Side-chain substitutions in a minibinder against a bacterial HIT domain protein

The target was a bacterial protein containing a histidine triad (HIT) domain, and the sequence used may represent just one domain of it. Its site combined a short beta strand, the loops on either side and one face of a helix.

Target sequence: MKSVCSFKFHDVLIGSGLIVPISHRENVFDLTEDEWNTTFSLLKEVKALLDENLSPDGYNIGWNSSSYAGQHIMHAHLHVIPSFKDEPYAGKGIRYWIKNPKNKRGNIK

Starting sequence of the 92-residue minibinder: SSSSYSLVIIFEGEPDEKEVRKIFKKYGISATYSDEPDEDILDAWGYGDADDVVGFYAETKEDIKFLIANAKKILKELKKAGYKAIVFLERN

Predicted complex (target, then binder):
């Protein structure tokens, strides 16, 4: 097995989890092809598990690479976040905060 | 066909098993104790060198369902009791 899945259960992100390589890789770009393919296989299994137990209306799936992109643990991890239509931010997507006009580069006094 | 999987709750150190089971039983979870969690899971999270890592396995359909549904409450209670715990998916 080249990757595993852990679940970080969160007050807001119910059922969210991480898929990580077994070997230490700092970020997604360091994954081997086998690790990448295994991660995708596990993602489908995690989706099936979450569908069966939580019936989410969608998913946010993504990597953060390096601290400036929000990676806090320097071991590659794929976020798998079930989404529900009754969430206040339903439909906003993972770029909602990043595309805020205040996040524009060079917007300094 | 059984795409067989378990959810395993990993603890660093040796938690008080009775205290942990008391918390689990509040949510209908019986979980199986193991003092030898899967080494691949341990290596992935940096526990591979730790001597005192234990796991509790939610292997039945009901245990898995109740753990997913109540995970944030369970993990909050474990943290209040002084335990750091992480939930993993293990393929059987």
């Amino acid at each position: 097995m080249k990757s595993v899945c852990s679940f970080k259960f969160h007050d807001v992100l119910i059922g969210s989890g991480l898929i990580v390589p077994i070997s230490h890789r700092e970020n997604v770009f360091d994954l081997t092809e086998d690790e990448w393919n295994t991660t995708f296989s596990l993602l489908k299994e995690v989706k099936a598990l979450l569908d069966e137990n939580l019936s989410p209306d969608g998913y946010n799936i993504g990597w953060n690479s390096s601290s400036y992109a929000g990676q806090h643990i320097m071991h590659a991890h794929l976020h798998v976040i079930p989404s529900f239509k009754d969430e206040p931010y339903a439909g906003k997507g993972i770029r909602y905060w990043i595309k805020n006009p205040k996040n524009k580069r060079g917007n300094i006094k | 066909s059984s795409s067989s999987y378990s959810l395993v709750i990993i603890f660093e150190g040796e938690p008080d098993e009775k205290e942990v089971r008391k918390i689990f039983k509040k949510y209908g979870i019986s979980a199986t104790y193991s003092d030898e969690p899967d080494e691949d899971i341990l290596d992935a999270w940096g526990y591979g060198d730790a001597d005192d890592v234990v796991g509790f396995y939610a292997e039945t359909k009901e245990d898995i369902k109740f753990l997913i549904a109540n995970a944030k409450k369970i993990l909050k209670e474990l943290k209040k009791a002084g335990y750091k715990a992480i939930v993993f998916l293990e393929r059987n």

All structures and outcomes described here were predicted by computation, and none was measured in an experiment. Each variant was built from the best design so far, called the reference, and compared with it. Substitutions always refer to the binder, and target residues are identified as such.

The first variant, D43Y+L89T, scored below the starting design. It replaced an acid in the binder's second helix with an aromatic ring, and a leucine in its fourth strand with a smaller, polar residue. Neither design could be placed reliably on the target, so no contact explained the result.

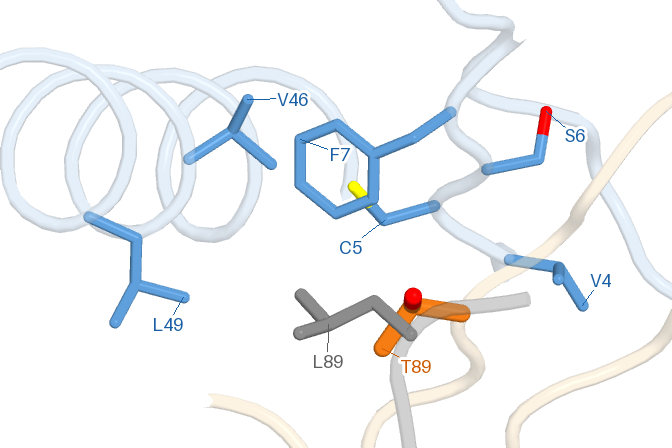
L89T is shown near target F7, V46 and L49, with the old side chain in gray, the new one in orange and target residues in blue. Here and below, any dashes link polar atoms that lie close in one sampled model; the text goes by what most predictions agree on, which may be fewer bonds.

L89R also came out behind in the prediction. The same strand position now carried a long, positively charged side chain, and the binding mode remained uncertain. A preference for a hydrophobic residue here would fit both variants, although only this one tested the position alone.

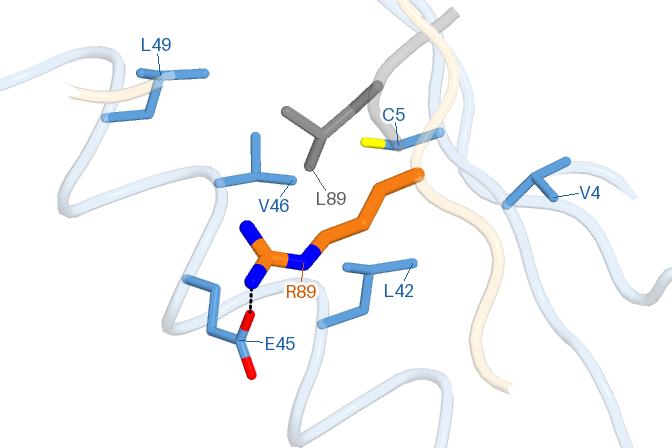
L89R is shown beside target L42, E45, V46 and L49.

With A69Q, predicted binding was stronger. The design with alanine had no dependable placement, whereas glutamine, in the binder's third helix, formed a hydrogen bond to the backbone of target N53. Its amide offers reach and hydrogen bonding that a methyl group lacks, which may have helped settle the helix. This variant became the reference.

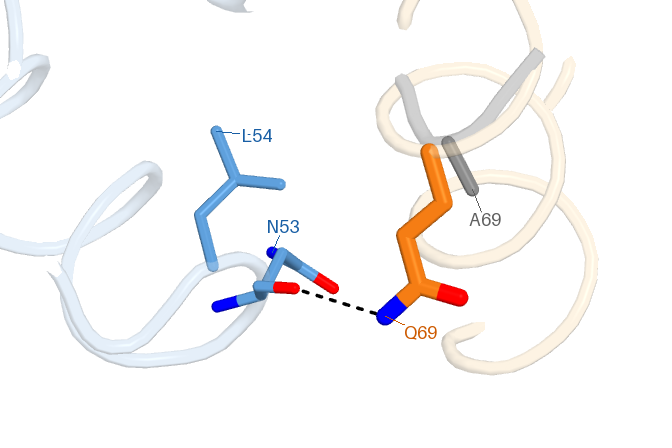
A69Q is shown with target N53 and L54.

The modelled interface improved with W45S+A71V, and both substitutions were carried forward. In the second helix, tryptophan had rested against target S6, L18 and V20, while serine made no lasting contact. In the third helix, valine reached target F9, where alanine had had no consistent partner. Elsewhere, binder K72 gained packing and a backbone hydrogen bond at target V12, binder Y5 shifted from target L49 to E45, and binder R91 lost its packing against target L42. Either covering the phenylalanine or removing the bulky tryptophan could have helped, since the two were not tested apart.

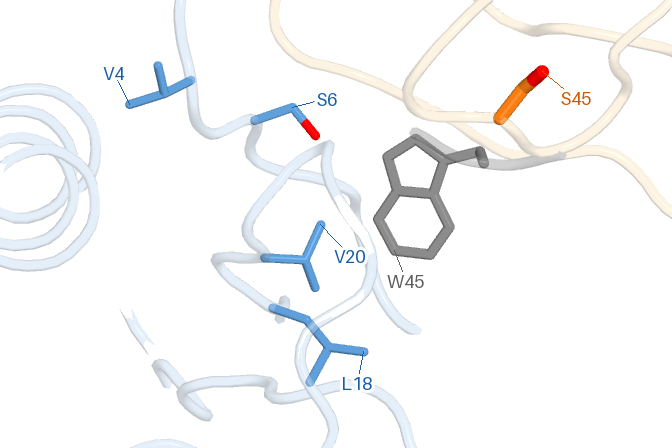
W45S is shown among target V4, S6, L18 and V20.

I68E+Q69M scored far below the reference. Binder I68, in the third helix, had nestled among target F9, L49, N53 and L54, and binder Q69 had supplied the hydrogen bond to the target backbone. Afterward, the model could no longer position the binder with confidence. A charge in a largely hydrophobic patch and the loss of the amide were both plausible causes.

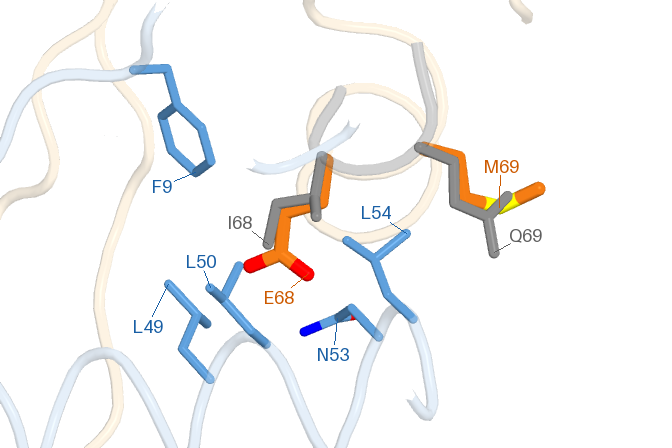
I68E+Q69M is laid onto the earlier design's pose, near target F9, L49, N53 and L54.

The single substitution I68L was inferior by the score. Leucine met target F9, L49, N53 and L54 just as isoleucine had. The two side chains share a size and differ in where they branch, but the contacts did not reveal why that mattered.

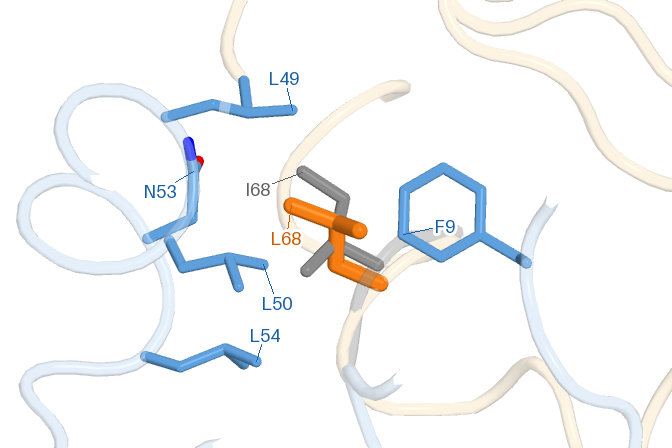
I68L is shown against target F9, L49, N53 and L54.

I86A left the prediction essentially unchanged, and the reference stood. In the fourth strand, isoleucine had lain along target K8, which alanine only grazed. This suggested that hydrophobic contact with the lysine contributed little from this position.

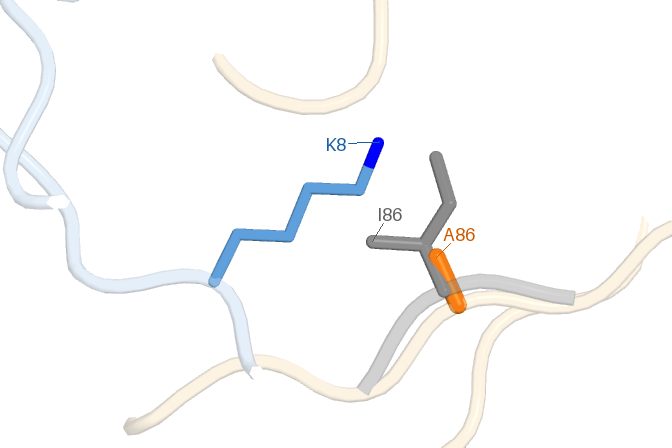
I86A is shown next to target K8.

I68S scored about level with the reference and was not kept. Serine made only faint contact with target F9, L49, N53 and L54, the partners of the isoleucine. However, binder Y5 moved from target E45 to L49, binder L7 also reached that leucine, and binder R91 regained target L42. These adjustments may have compensated for the smaller side chain.

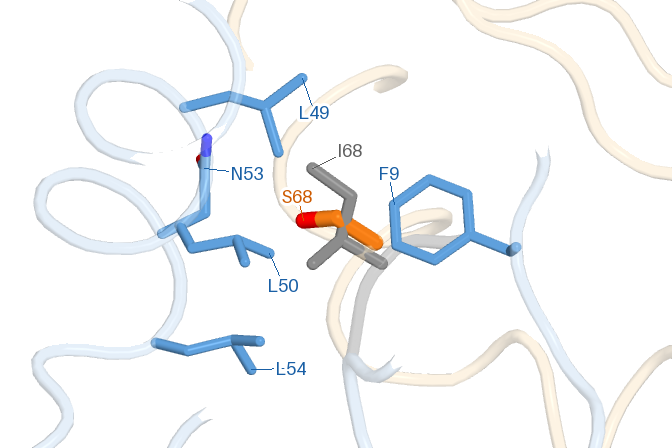
I68S is shown with target F9, L49, N53 and L54.

Predicted binding was much weaker for D40Y+K72V. Binder D40, in the second helix, had touched target K2 and hydrogen-bonded to the backbone of target S3. Binder K72, in the third, had leaned on target V12 and bonded to its backbone. The variant had no reliable bound arrangement. Disturbing contacts with both target loops at once may have been costly, but neither substitution could be singled out.

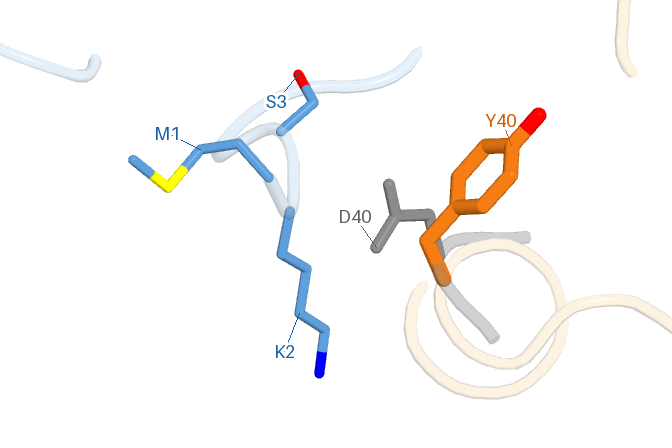
D40Y is laid onto the earlier design's pose, beside target M1, K2 and S3.

K72P came out ahead in the prediction and became the reference. Proline gave up the lysine's hydrogen bond to the backbone of target V12, but kept the packing there and extended it to target D11 and I14. Proline is often unfavorable in a helix because it has no backbone amide hydrogen. Here, the fit of its compact, nonpolar ring against the target loop apparently outweighed any such cost.

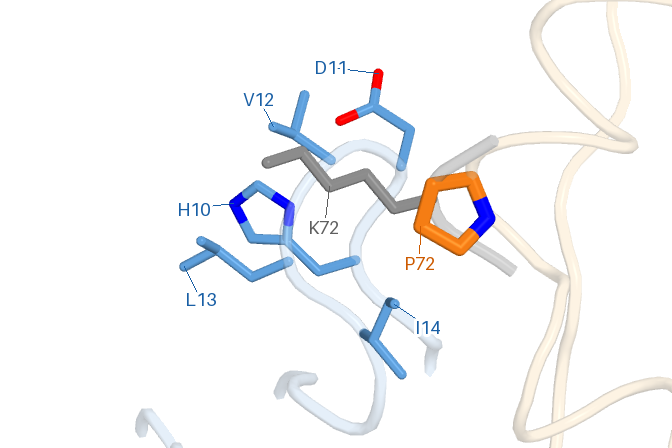
K72P is shown alongside target D11, V12 and I14.

Y5R+I86D was superior by the score, and both substitutions were retained. In the reference, binder Y5 lay in a loop against target L49, whereas arginine only brushed target E45 and L49. Aspartate at binder position 86 preserved the packing against target K8 and added a salt bridge to it. Since alanine there had made little difference, pairing with the lysine's charge was an attractive explanation, though a contribution from Y5R could not be excluded.

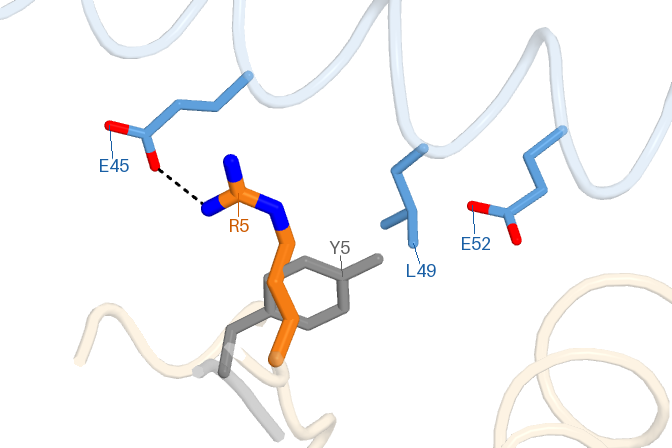
Y5R is shown near target E45, L49 and E52.

R5Q+K65N made no appreciable difference to the score, so the reference stayed. Glutamine, like arginine, remained at the fringe of target E45 and L49. In the third helix, lysine had scarcely reached target N53, while asparagine hydrogen-bonded to both its backbone and its side chain. New hydrogen bonds need not bring a net gain, perhaps because polar groups give up bonds to water to form them.

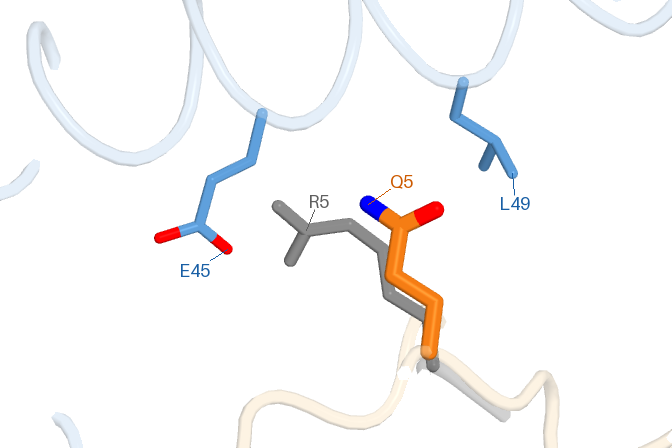
R5Q is shown with target E45 and L49.

The modelled interface deteriorated with F88V. Both residues, in the fourth strand, sat against target K8, so no lost partner accounted for the decline. One possibility is that the broad aromatic ring covered the lysine's hydrocarbon stem more fully than valine could.

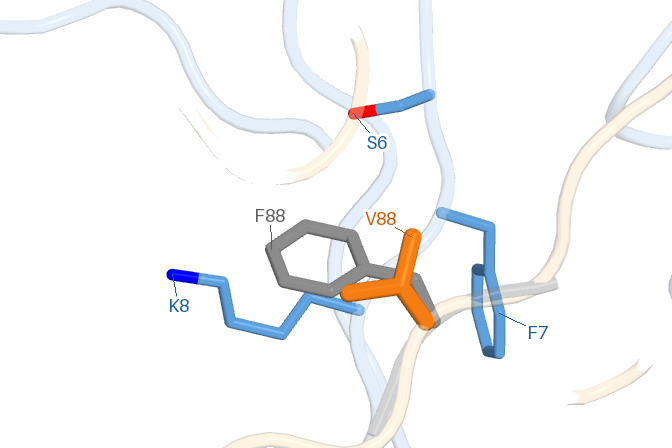
F88V is shown beside target S6, F7 and K8.

I68S, now made in the newer reference, again scored about the same and was not adopted. The isoleucine's packing against target F9, L49, N53 and L54 gave way to glancing contacts with target I14, G15, L49, N53 and L54. Binder L7 and I64 picked up target L49, and binder Q69 met target L54, while the salt bridge from binder D86 to target K8 disappeared. Once more, other residues seemed to make up for a small side chain.

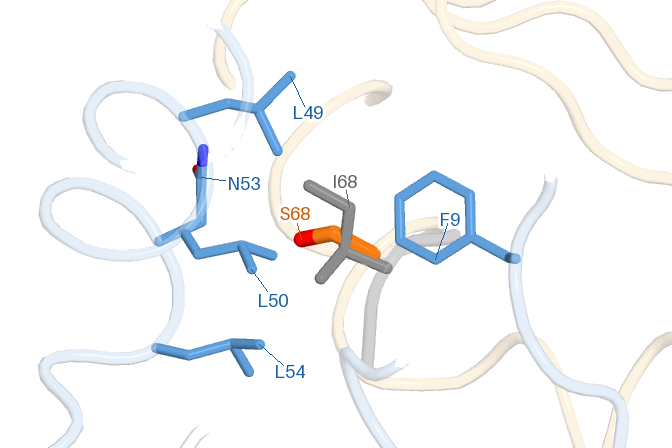
I68S is shown amid target F9, L49, L50, N53 and L54.

R5M+V87M fell far behind in the prediction. At binder position 5, methionine settled against target L42 and E45, where arginine had made only marginal contacts. At position 87, in the fourth strand, it kept the valine's backbone hydrogen bond and packing with target F9. Binder L89 also gained contact with target F9, but binder E39 lost its salt bridge to target K2. That loss may have mattered, as may replacing a strand-favoring valine, yet the contacts did not clearly account for so large a drop.

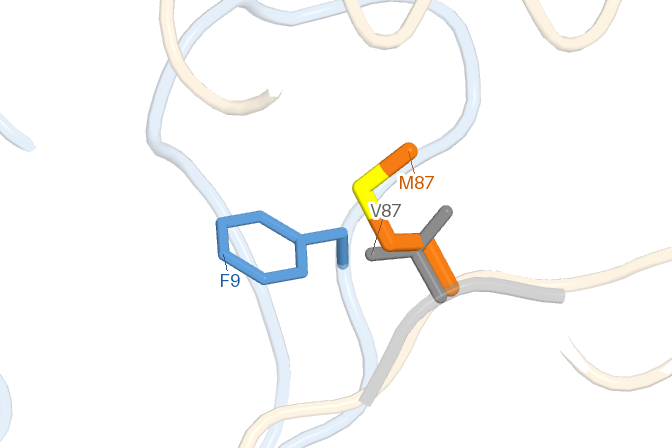
V87M is shown against target F9.

For I68Y+R91K, predicted binding was weaker. Tyrosine retained target F9, N53 and L54 but exchanged target L49 for L50. Binder R91, in a loop, had hydrogen-bonded to target S3, lain against target L42 and formed a salt bridge with target E45, whereas lysine made only a hydrogen bond to the backbone of target M1. Binder R5 and L89 gained packing against target L49, as did binder D40 against target S3. Lysine keeps the charge of arginine but lacks its broad hydrogen-bonding group, a plausible cost that could not be separated from the effect of the tyrosine.

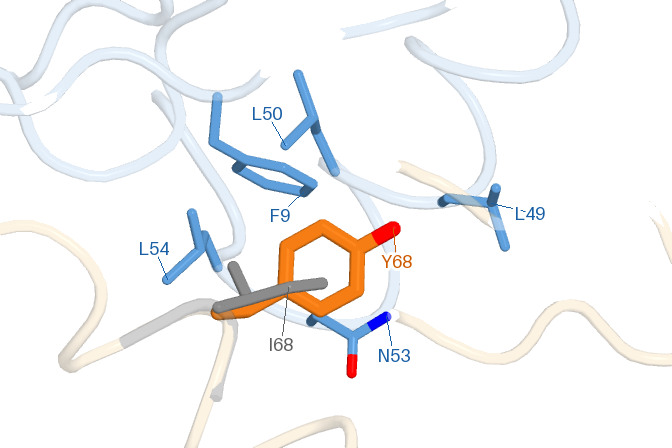
I68Y is shown among target F9, L49, L50, N53 and L54.

The best design overall was therefore the reference established by Y5R+I86D, carrying Y5R+W45S+A69Q+A71V+K72P+I86D in all. It scored far above the starting design, and its interface was predicted with confidence.

Final sequence: SSSSRSLVIIFEGEPDEKEVRKIFKKYGISATYSDEPDEDILDASGYGDADDVVGFYAETKEDIKFLIQNVPKILKELKKAGYKADVFLERN

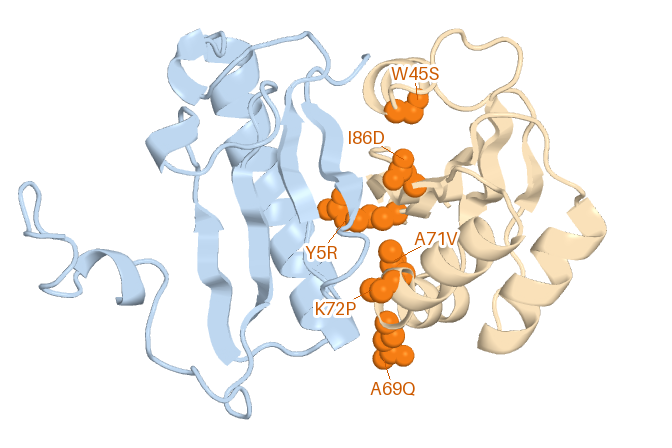
The whole final complex is shown with the target in pale blue, the binder in pale orange and the side chains that differ from the start as orange spheres.

Taken together, the predictions favored a binder that paired a strand with the target's strand and laid a helix over the neighboring hydrophobic patch. Binder V87 and L89 made backbone hydrogen bonds and packing contacts with target F9 and F7, respectively. Beside them, an aromatic residue at binder position 88 and probably an acid at 86 suited target K8. Nonpolar binder L7, I68 and V71 gathered around target F9, while binder P72 and L75 met the loop around target D11. Glutamine at 69 and proline at 72 had the clearest individual support, although the glutamine's hydrogen bond was not among the final contacts. Complementary charges completed the interface, with binder E39, D40 and D43 around target K2 and binder R91 opposite target E45.

The predictions disfavored arginine at binder position 89, valine at 88 and leucine at 68, even though serine at 68 was tolerated. The largest losses came with I68E+Q69M, D40Y+K72V and R5M+V87M, which counted against those pairs without convicting any single substitution. On balance, the predictions favored keeping the strand pairing intact, surrounding target F9 with nonpolar side chains and offering acids to target K2 and K8.